Interviewer: What chemical problem does this site pose? The target is the cell division protein SepF from a Candidatus Bathyarchaeota archaeon.

Target sequence: MTNPDLGRLIEKLISKRREKAEVKTEEQKGGEQMPPTNMYPPASSKIYLRALSLHSLDDLEKIKSEVKSGNILIIKVEPLAEKSIEDVKRAISELSEFVESIGGDIARLGEERIVLTPPNVQIWKEKSPTTTSTVPT

Starting binder, an 88-residue minibinder: GSDSDDVKEILKKLKKIARKLLAIQGLPRPNGEVEIVNDDGGDGDEEDLKELVKDVKEVLKMIARNAAEENPEAEEVLKELEELEEES

Computed backbone of the complex, before any changes:
């Protein structure tokens, strides 16, 4: 038995979370972006673009910590999907809620991957899937 | 031919592009370094590197496209990324 179309599942789950997030009232646009200049950070912080695989739900805590630290993660969900599609659904739901809470973003990358971004980094969103209309051909 | 030098060169360019893009996004590290890593540790051969480069390129394009709505500098970053695809 082959797994279902993983990329379509991922996109469906992410789109569903985006709709829910838009319904939620948001007032965090006026948050403190930059403190006054009297708080200079250390000059040598690195940013990682890190690729990794999701093997179990236990990996989520490390993933959340990495993203919160300012890193961009490219996550292959196929290993978890081979074990449990239900766990993939749960993982994407948890990660979506997490990035929403910190002001980051989540998106599908190809057929079997997702990308998570840290605070202040947003991913292009198609404004409306029906904007170009489903050209019926 | 040997493509490993080409892949490493593209990865080096991607790091520089990412640094510019993330600075535009308000991640202000004055001399911030960007590292691109693969935790899976695959076999580390040329095909793994090509796959990593492709993924990173797509991610940076997605971020740059979003940033370009408010920042014209990000439009230039997006063009640099598109040129990498066409120069293969």
């Amino acid at each position: 038995m082959t797994n279902p179309d993983l990329g379509r599942l991922i996109e469906k789950l992410i789109s569903k979370r985006r709709e829910k997030a838009e319904v939620k009232t948001e007032e965090q646009k006026g948050g403190e972006q930059m403190p006054p200049t009297n708080m200079y950070p250390p000059a040598s912080s690195k940013i990682y673009l890190r690729a990794l695989s999701l093997h179990s739900l236990d990996d989520l805590e490390k993933i959340k910590s990495e993203v919160k630290s300012g890193n961009i993660l490219i996550i292959k969900v196929e290993p978890l999907a081979e074990k449990s599609i239900e766990d993939v659904k749960r993982a994407i739901s948890e990660l979506s809620e997490f990035v929403e809470s910190i002001g980051g973003d989540i998106a599908r990358l190809g057929e079997e991957r997702i990308v998570l971004t840290p605070p202040n980094v947003q991913i292009w969103k198609e404004k409306s899937p029906t904007t170009t209309s489903t050209v019926p051909t | 031919g040997s493509d490993s030098d080409d892949v490493k060169e593209i990865l080096k360019k991607l790091k520089k592009i990412a640094r510019k893009l993330l600075a535009i996004q308000g991640l202000p590290r004055p001399n911030g370094e960007v590292e691109i890593v693969n935790d899976d540790g695959g076999d580390g051969d040329e095909e793994d590197l090509k796959e990593l480069v492709k993924d990173v390129k797509e991610v940076l394009k997605m971020i740059a496209r979003n940033a370009a709505e408010e920042n014209p500098e990000a439009e230039e970053v997006l063009k640099e990324l598109e040129e990498l695809e066409e120069e293969s």

Designer: A binder must satisfy the backbone hydrogen bonds along an exposed strand edge and cover a hydrophobic patch bordered by charged residues. Every structure and binding effect here is a computed prediction, not a measurement. Swaps are always in the binder, and the partners they touch are the target's.

Interviewer: The first step changes the starting design, our reference, by D39L, M62W and E69I. Loop residue D39 forms a salt bridge with R50; on the second helix, M62 touches I123 and E69 grazes W124. Good or bad for binding?

Designer: Bad, in the prediction. L39 loses the salt bridge, and W62 reaches A107, R108 and L109, while binder V59 leaves L109. The tryptophan may crowd its neighbour, but no swap can be blamed individually.

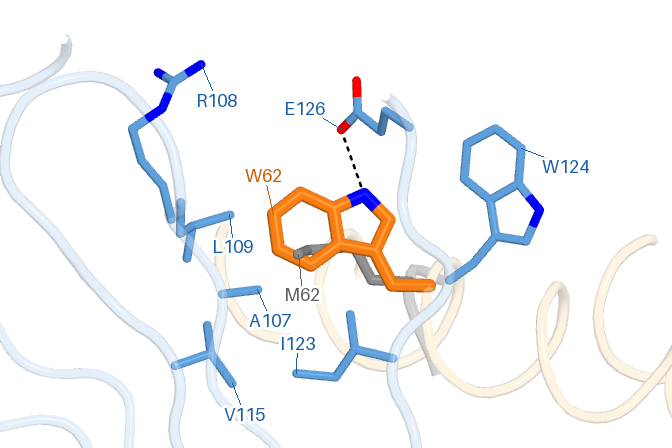
M62W near target A107, R108, L109 and I123, with the old side chain gray, the new one orange and target residues blue. Only one of the repeated predictions is pictured each time, with dashes for its possible hydrogen bonds; the text goes by what most predictions agree on, which may be fewer bonds.

Interviewer: Next is P28L, at a loop proline with no steady contact. In what direction, if any, would binding move?

Designer: Upward, as modelled, so this becomes the reference. L28 rests against K46 and I47, and binder L27 and R29 gain backbone hydrogen bonds with S44. Leucine probably adds hydrophobic cover, while removing proline's ring may let the loop settle closer.

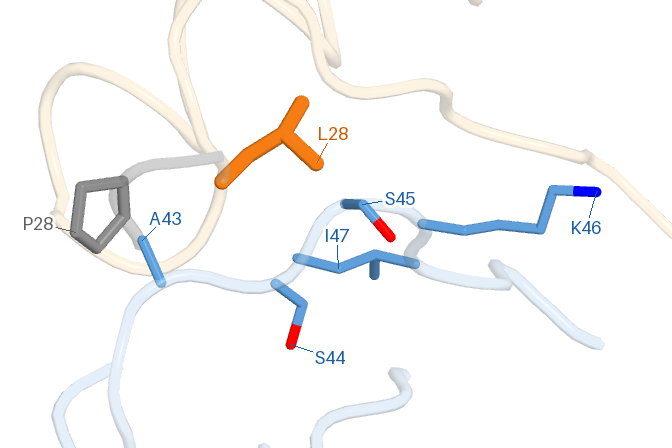
P28L near target S44, K46 and I47, with the old binder laid onto the new pose.

Interviewer: Are V59Y, R65K and E69W favourable or unfavourable? On the second helix, V59 meets I74, L109 and V115, R65 lies against W124, and E69 brushes it.

Designer: Unfavourable, by prediction. Y59 trades I74 for L49, I72 and T117. W69 reaches W124, but K65 lets go, and binder M62 loses its backbone hydrogen bond there. Tyrosine may be too bulky, though the swaps cannot be separated.

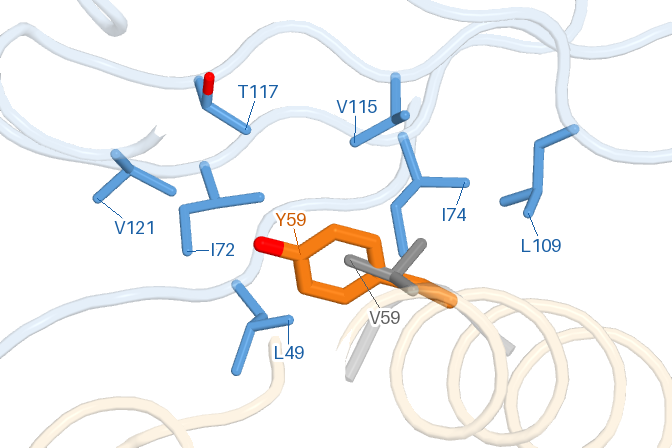
V59Y among target L49, I72, I74, L109 and V115.

Interviewer: Take G32R, D40E and N66L. In loops, G32 skims S45 and D40 hydrogen-bonds to S53; helical N66 meets Q122, I123 and W124. Good or bad?

Designer: The models say bad. L66 keeps its partners and R32 hydrogen-bonds to S44, but E40 loses S53, and binder L27 loses I47 and its S44 bond. Arginine may disturb that loop, though this is uncertain.

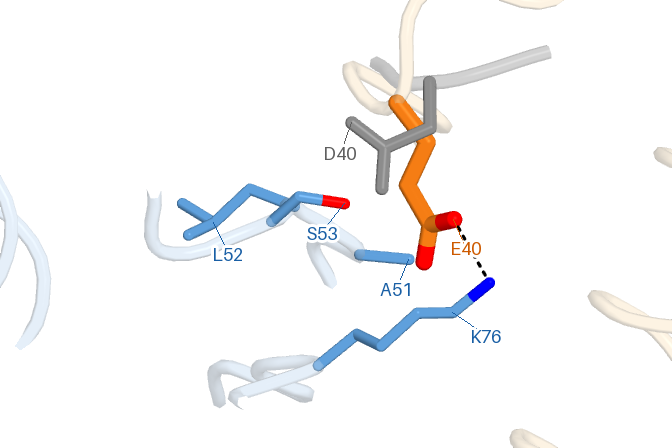
D40E near target L52, S53 and K76.

Interviewer: On the first helix, L22 touches I47 and I72. Which way would L22F move binding?

Designer: It is predicted to stay put, so leucine remains. The ring adds L49, while binder L27 loses I47, perhaps an even trade.

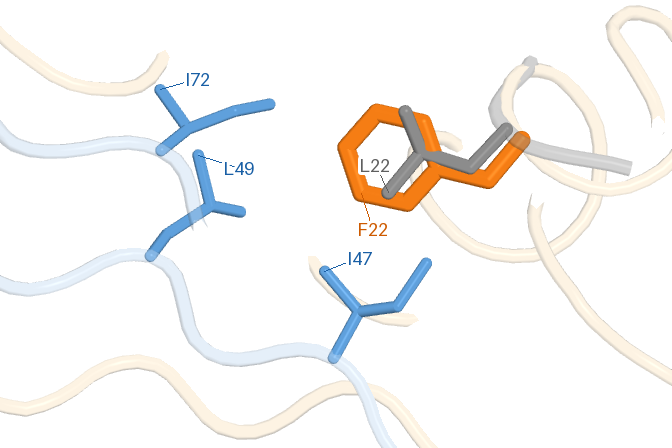
L22F beside target I47, L49 and I72.

Interviewer: Are E33Q, I36V and D40M favourable? On the strand, E33 pairs its backbone with S45 and I47, and I36 grazes L49; D40 bonds to S53.

Designer: They look neutral in the models and are dropped. Q33 and V36 behave as before. M40 exchanges S53 for contact with A51 and K76, suggesting those hydrogen bonds are replaceable.

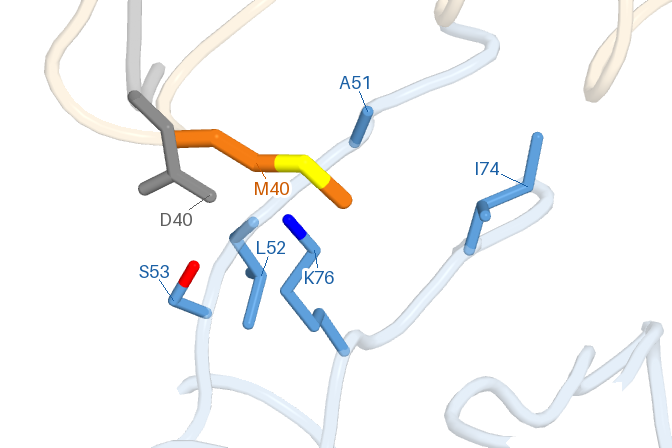
D40M near target A51, L52, S53 and K76.

Interviewer: Consider E9R, N66S and E80M. E9 and E80, on the first and third helices, have no steady partners; N66 meets Q122, I123 and W124. Good or bad?

Designer: Good, as computed, and all three enter the reference. S66 keeps the same partners, while R9 and M80 make no lasting contact. The contacts don't explain the gain, and no swap can take the credit alone.

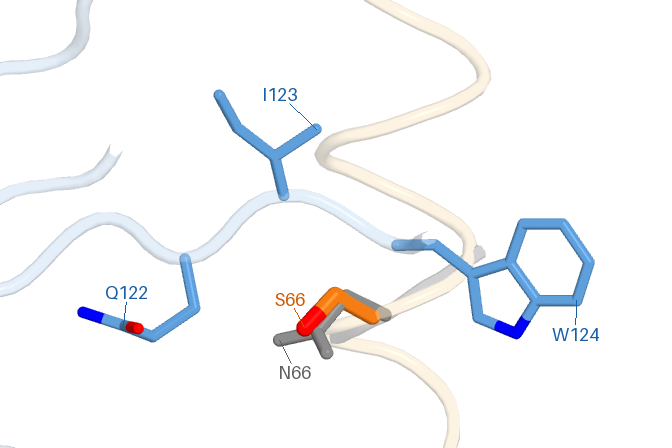
N66S beside target Q122, I123 and W124.

Interviewer: D39 touches L52, forms a salt bridge with R50 and bonds to A51 through its backbone. Where would D39V move binding?

Designer: Nowhere, by prediction; the reference stands. Valine keeps everything but the salt bridge, and binder E51 gains one with K76. The bridge to R50 seems dispensable, so its loss alone is unlikely to explain the first step.

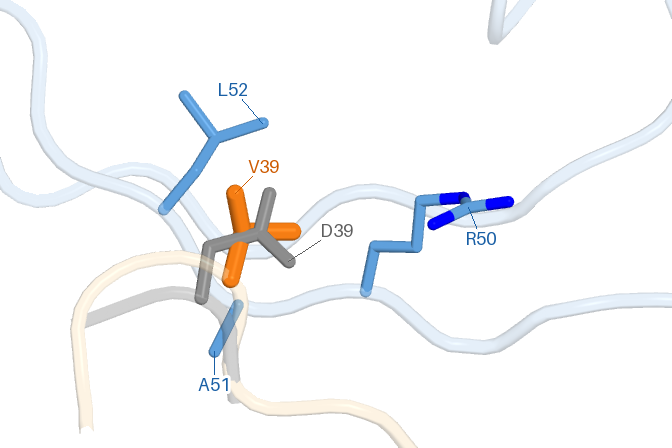
D39V beside target R50, A51 and L52.

Interviewer: Are E33Q, D55Q and M62F favourable or unfavourable? E33 pairs with the target backbone, helical D55 forms a salt bridge with R113, and M62 touches I123 and bonds to W124's backbone.

Designer: Neither, the models suggest, so none is kept. Q55 loses the bridge but still covers I74, L109 and R113. F62 adds contact with W124, so an aromatic ring can apparently fit there.

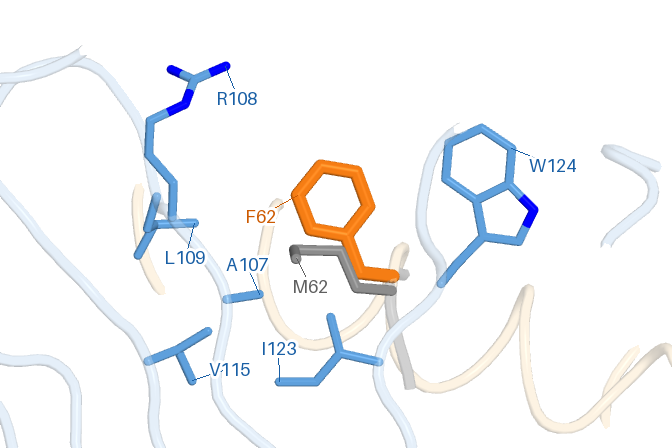
M62F near target L109, I123 and W124.

Interviewer: Now E33S, V37L and I63S. E33 and V37 pair with the target backbone, V37 also touches Y48, and helical I63 rests on T117 and V121. Good or bad?

Designer: Predicted to be bad. The pairing survives and L37 adds R50, but S63 makes only glancing contact, and binder M62 and R65 lose their bond and contact, respectively, with W124. Small, polar serine plausibly leaves hydrophobic surface uncovered, although it isn't tested alone.

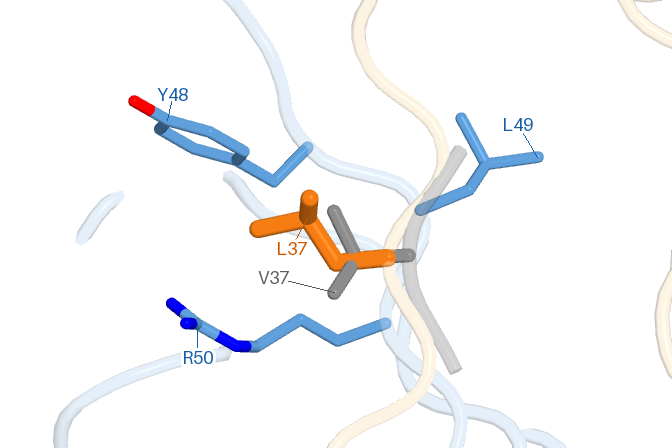
V37L beside target Y48, L49 and R50.

Interviewer: Which way would D40E, I63S and S66T move binding? D40 bonds to S53, I63 meets T117 and V121, and S66 lies along Q122, I123 and W124.

Designer: Downward, in the models. E40 loses S53, S63 bonds to Q122's backbone instead of its old partners, and T66 shifts to Q122 and K125. Binder M62 and R65 show the same losses at W124, which casts suspicion on the shared I63S without proving it.

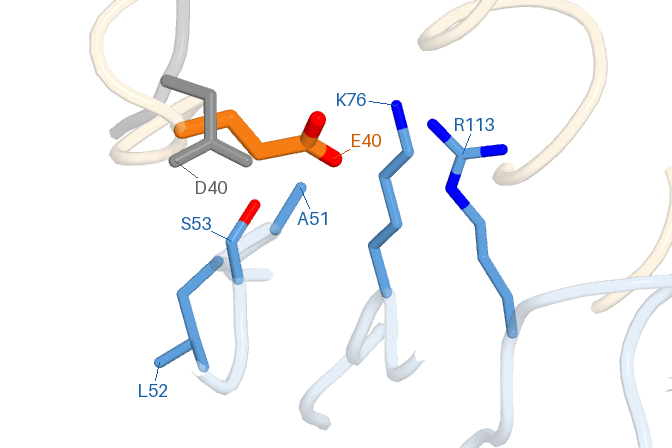
D40E near target L52, S53, K76 and R113.

Interviewer: K54, on the second helix, has no steady partner. Is K54R favourable?

Designer: It is predicted neutral and left out. Arginine keeps the charge and finds no partner either, although binder E51 gains a salt bridge with K76.

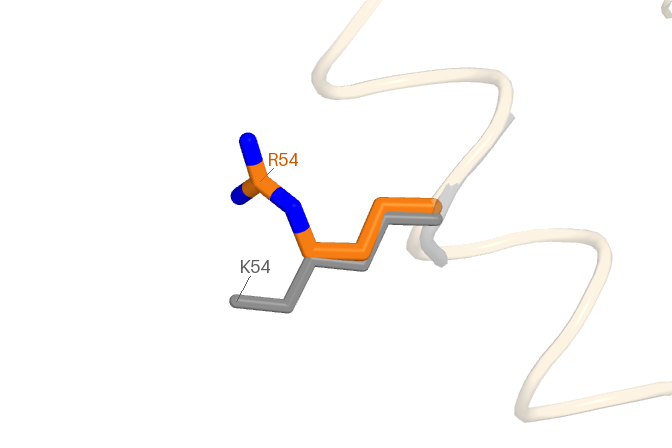
K54R, with no target residue close enough to draw.

Interviewer: What about R29Q, E33D and D55E? Loop residue R29 lies along A43, S44 and S45, E33 pairs with the backbone, and D55 bridges to R113. Good or bad?

Designer: Neither, as computed; the reference holds. Q29 and D33 preserve their contacts, and E55 loses L109 but keeps the bridge. The hydrogen bonds survive, which probably explains the tolerance.

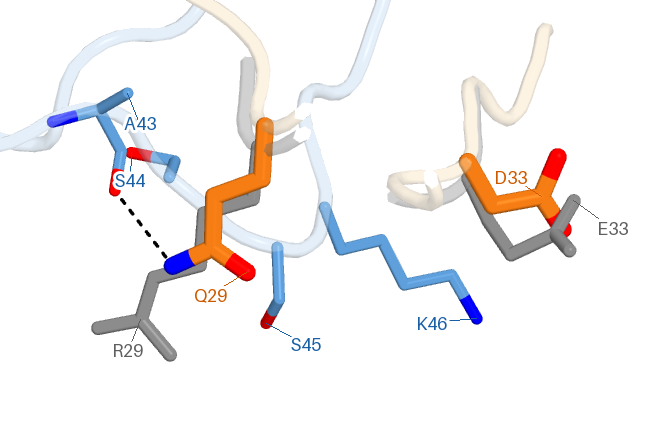
R29Q and E33D near target A43, S44, S45 and K46.

Interviewer: And the direction for R29E, E33D and E58D? R29 hydrogen-bonds to A43 and S44, E33 to S45 and I47, and helical E58 touches L109.

Designer: No predicted movement, so they are set aside. E29 loses the A43 bond, and the shorter D58 only brushes L109. The backbone pairing persists, and seems to matter more than the charge at 29.

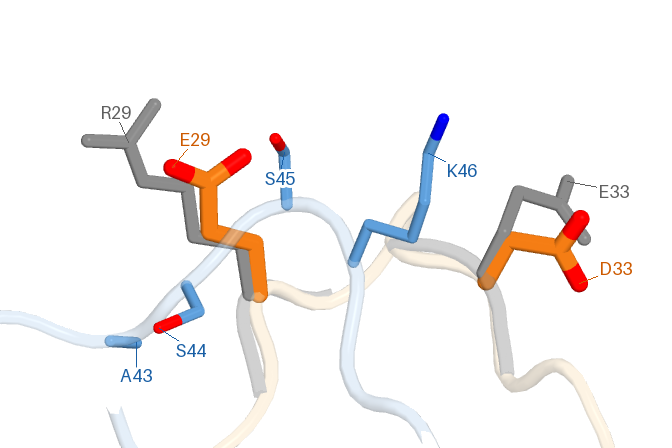
R29E and E33D near target A43, S44, S45 and K46.

Interviewer: Strand residue E35 touches K46 and Y48 and pairs its backbone with I47 and L49. Is E35V favourable or unfavourable?

Designer: Neither, by prediction, so glutamate stays. Valine suits strands and keeps all those contacts, suggesting the acid contributes little.

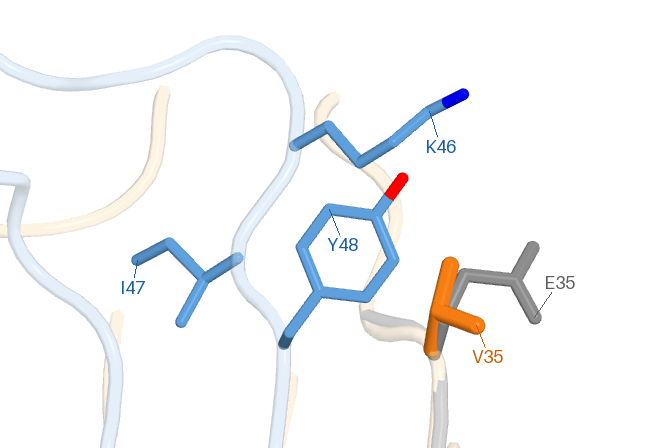
E35V beside target K46, I47 and Y48.

Interviewer: Loop residue L28 rests against I47. Is L28I good or bad?

Designer: Neither, in the models; leucine stays. Isoleucine also covers I47, though binder L27 loses that contact. Either hydrophobic shape seems to serve.

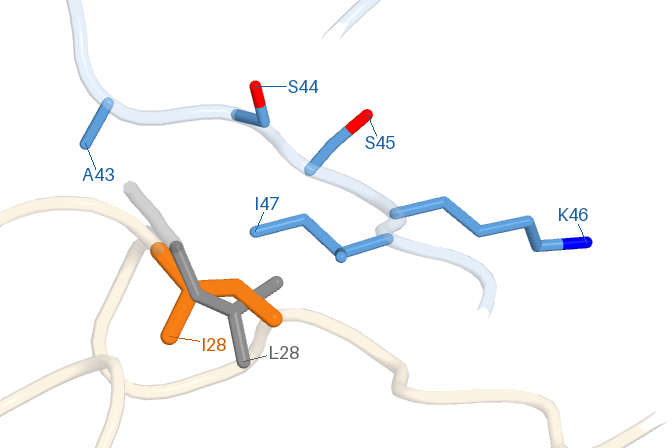
L28I near target S44, K46 and I47.

Interviewer: Back at E35, against K46 and Y48, which way would E35R move binding?

Designer: It is expected to stay put, and isn't adopted. Arginine brings positive charge near K46, yet the backbone bonds hold. Its flexibility may soften the repulsion.

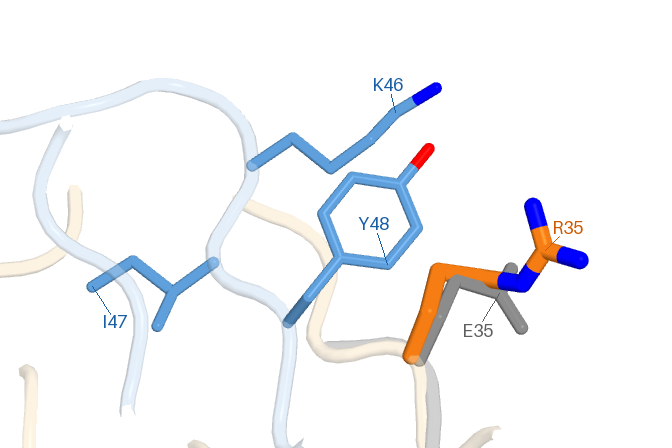
E35R beside target K46, I47 and Y48.

Interviewer: E33 bonds to S45 and I47 through its backbone. Is E33D alone favourable?

Designer: It looks neutral in the prediction, so the reference stays. Aspartate keeps the same bonds, as does every variant here, presumably because they need no side chain.

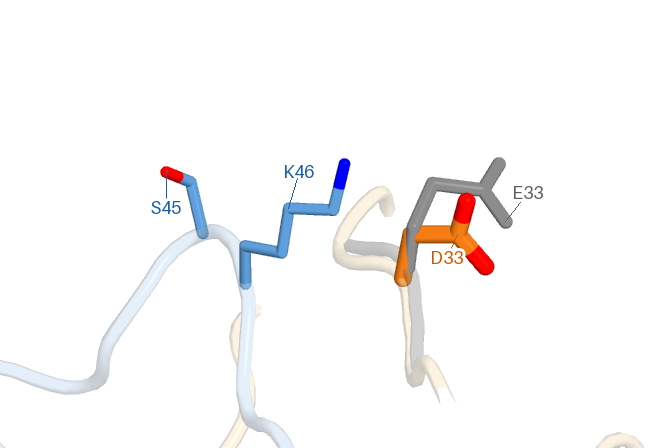
E33D near target S45 and K46.

Interviewer: Which design is best overall?

Designer: The one carrying P28L, E9R, N66S and E80M. It is predicted to bind better than the start, with a confidently modelled interface.

Final binder: GSDSDDVKRILKKLKKIARKLLAIQGLLRPNGEVEIVNDDGGDGDEEDLKELVKDVKEVLKMIARSAAEENPEAEEVLKMLEELEEES

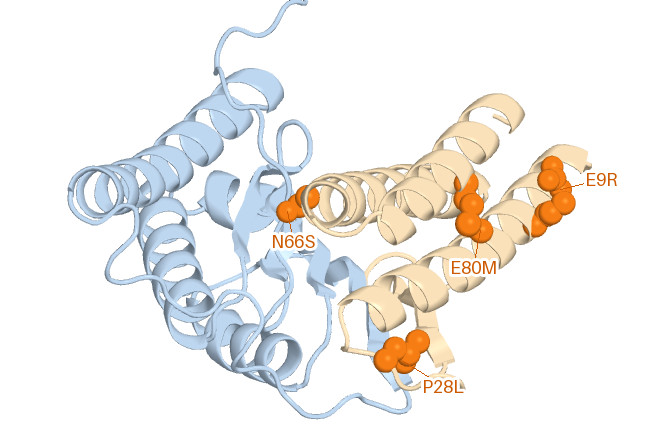
The whole final complex, with the target pale blue, the binder pale orange and side chains that differ from the start as orange spheres.

Interviewer: So what does this target want from a binder?

Designer: The predictions favour a strand whose backbone, at binder positions 33, 35, 37 and 39, pairs with the target from S45 to A51. Side chains at 33, 35 and 39 can vary, and the salt bridges to target R50 and R113 appear optional. They also favour leucine or isoleucine over proline at binder 28, with L22 and L27 helping to cover target I47.

On the second helix, they favour moderately sized hydrophobic residues: V59 against target I74, L109 and V115, methionine or phenylalanine at 62 against I123, and I63 against T117 and V121. Serine suits 66, though its benefit isn't isolated. Be wary of tyrosine at 59, tryptophan at 62, serine at 63 and glutamate at 40, each seen only alongside other swaps. Above all, preserve the backbone bond from binder 62 to target W124, whose loss repeatedly accompanies weaker predicted binding.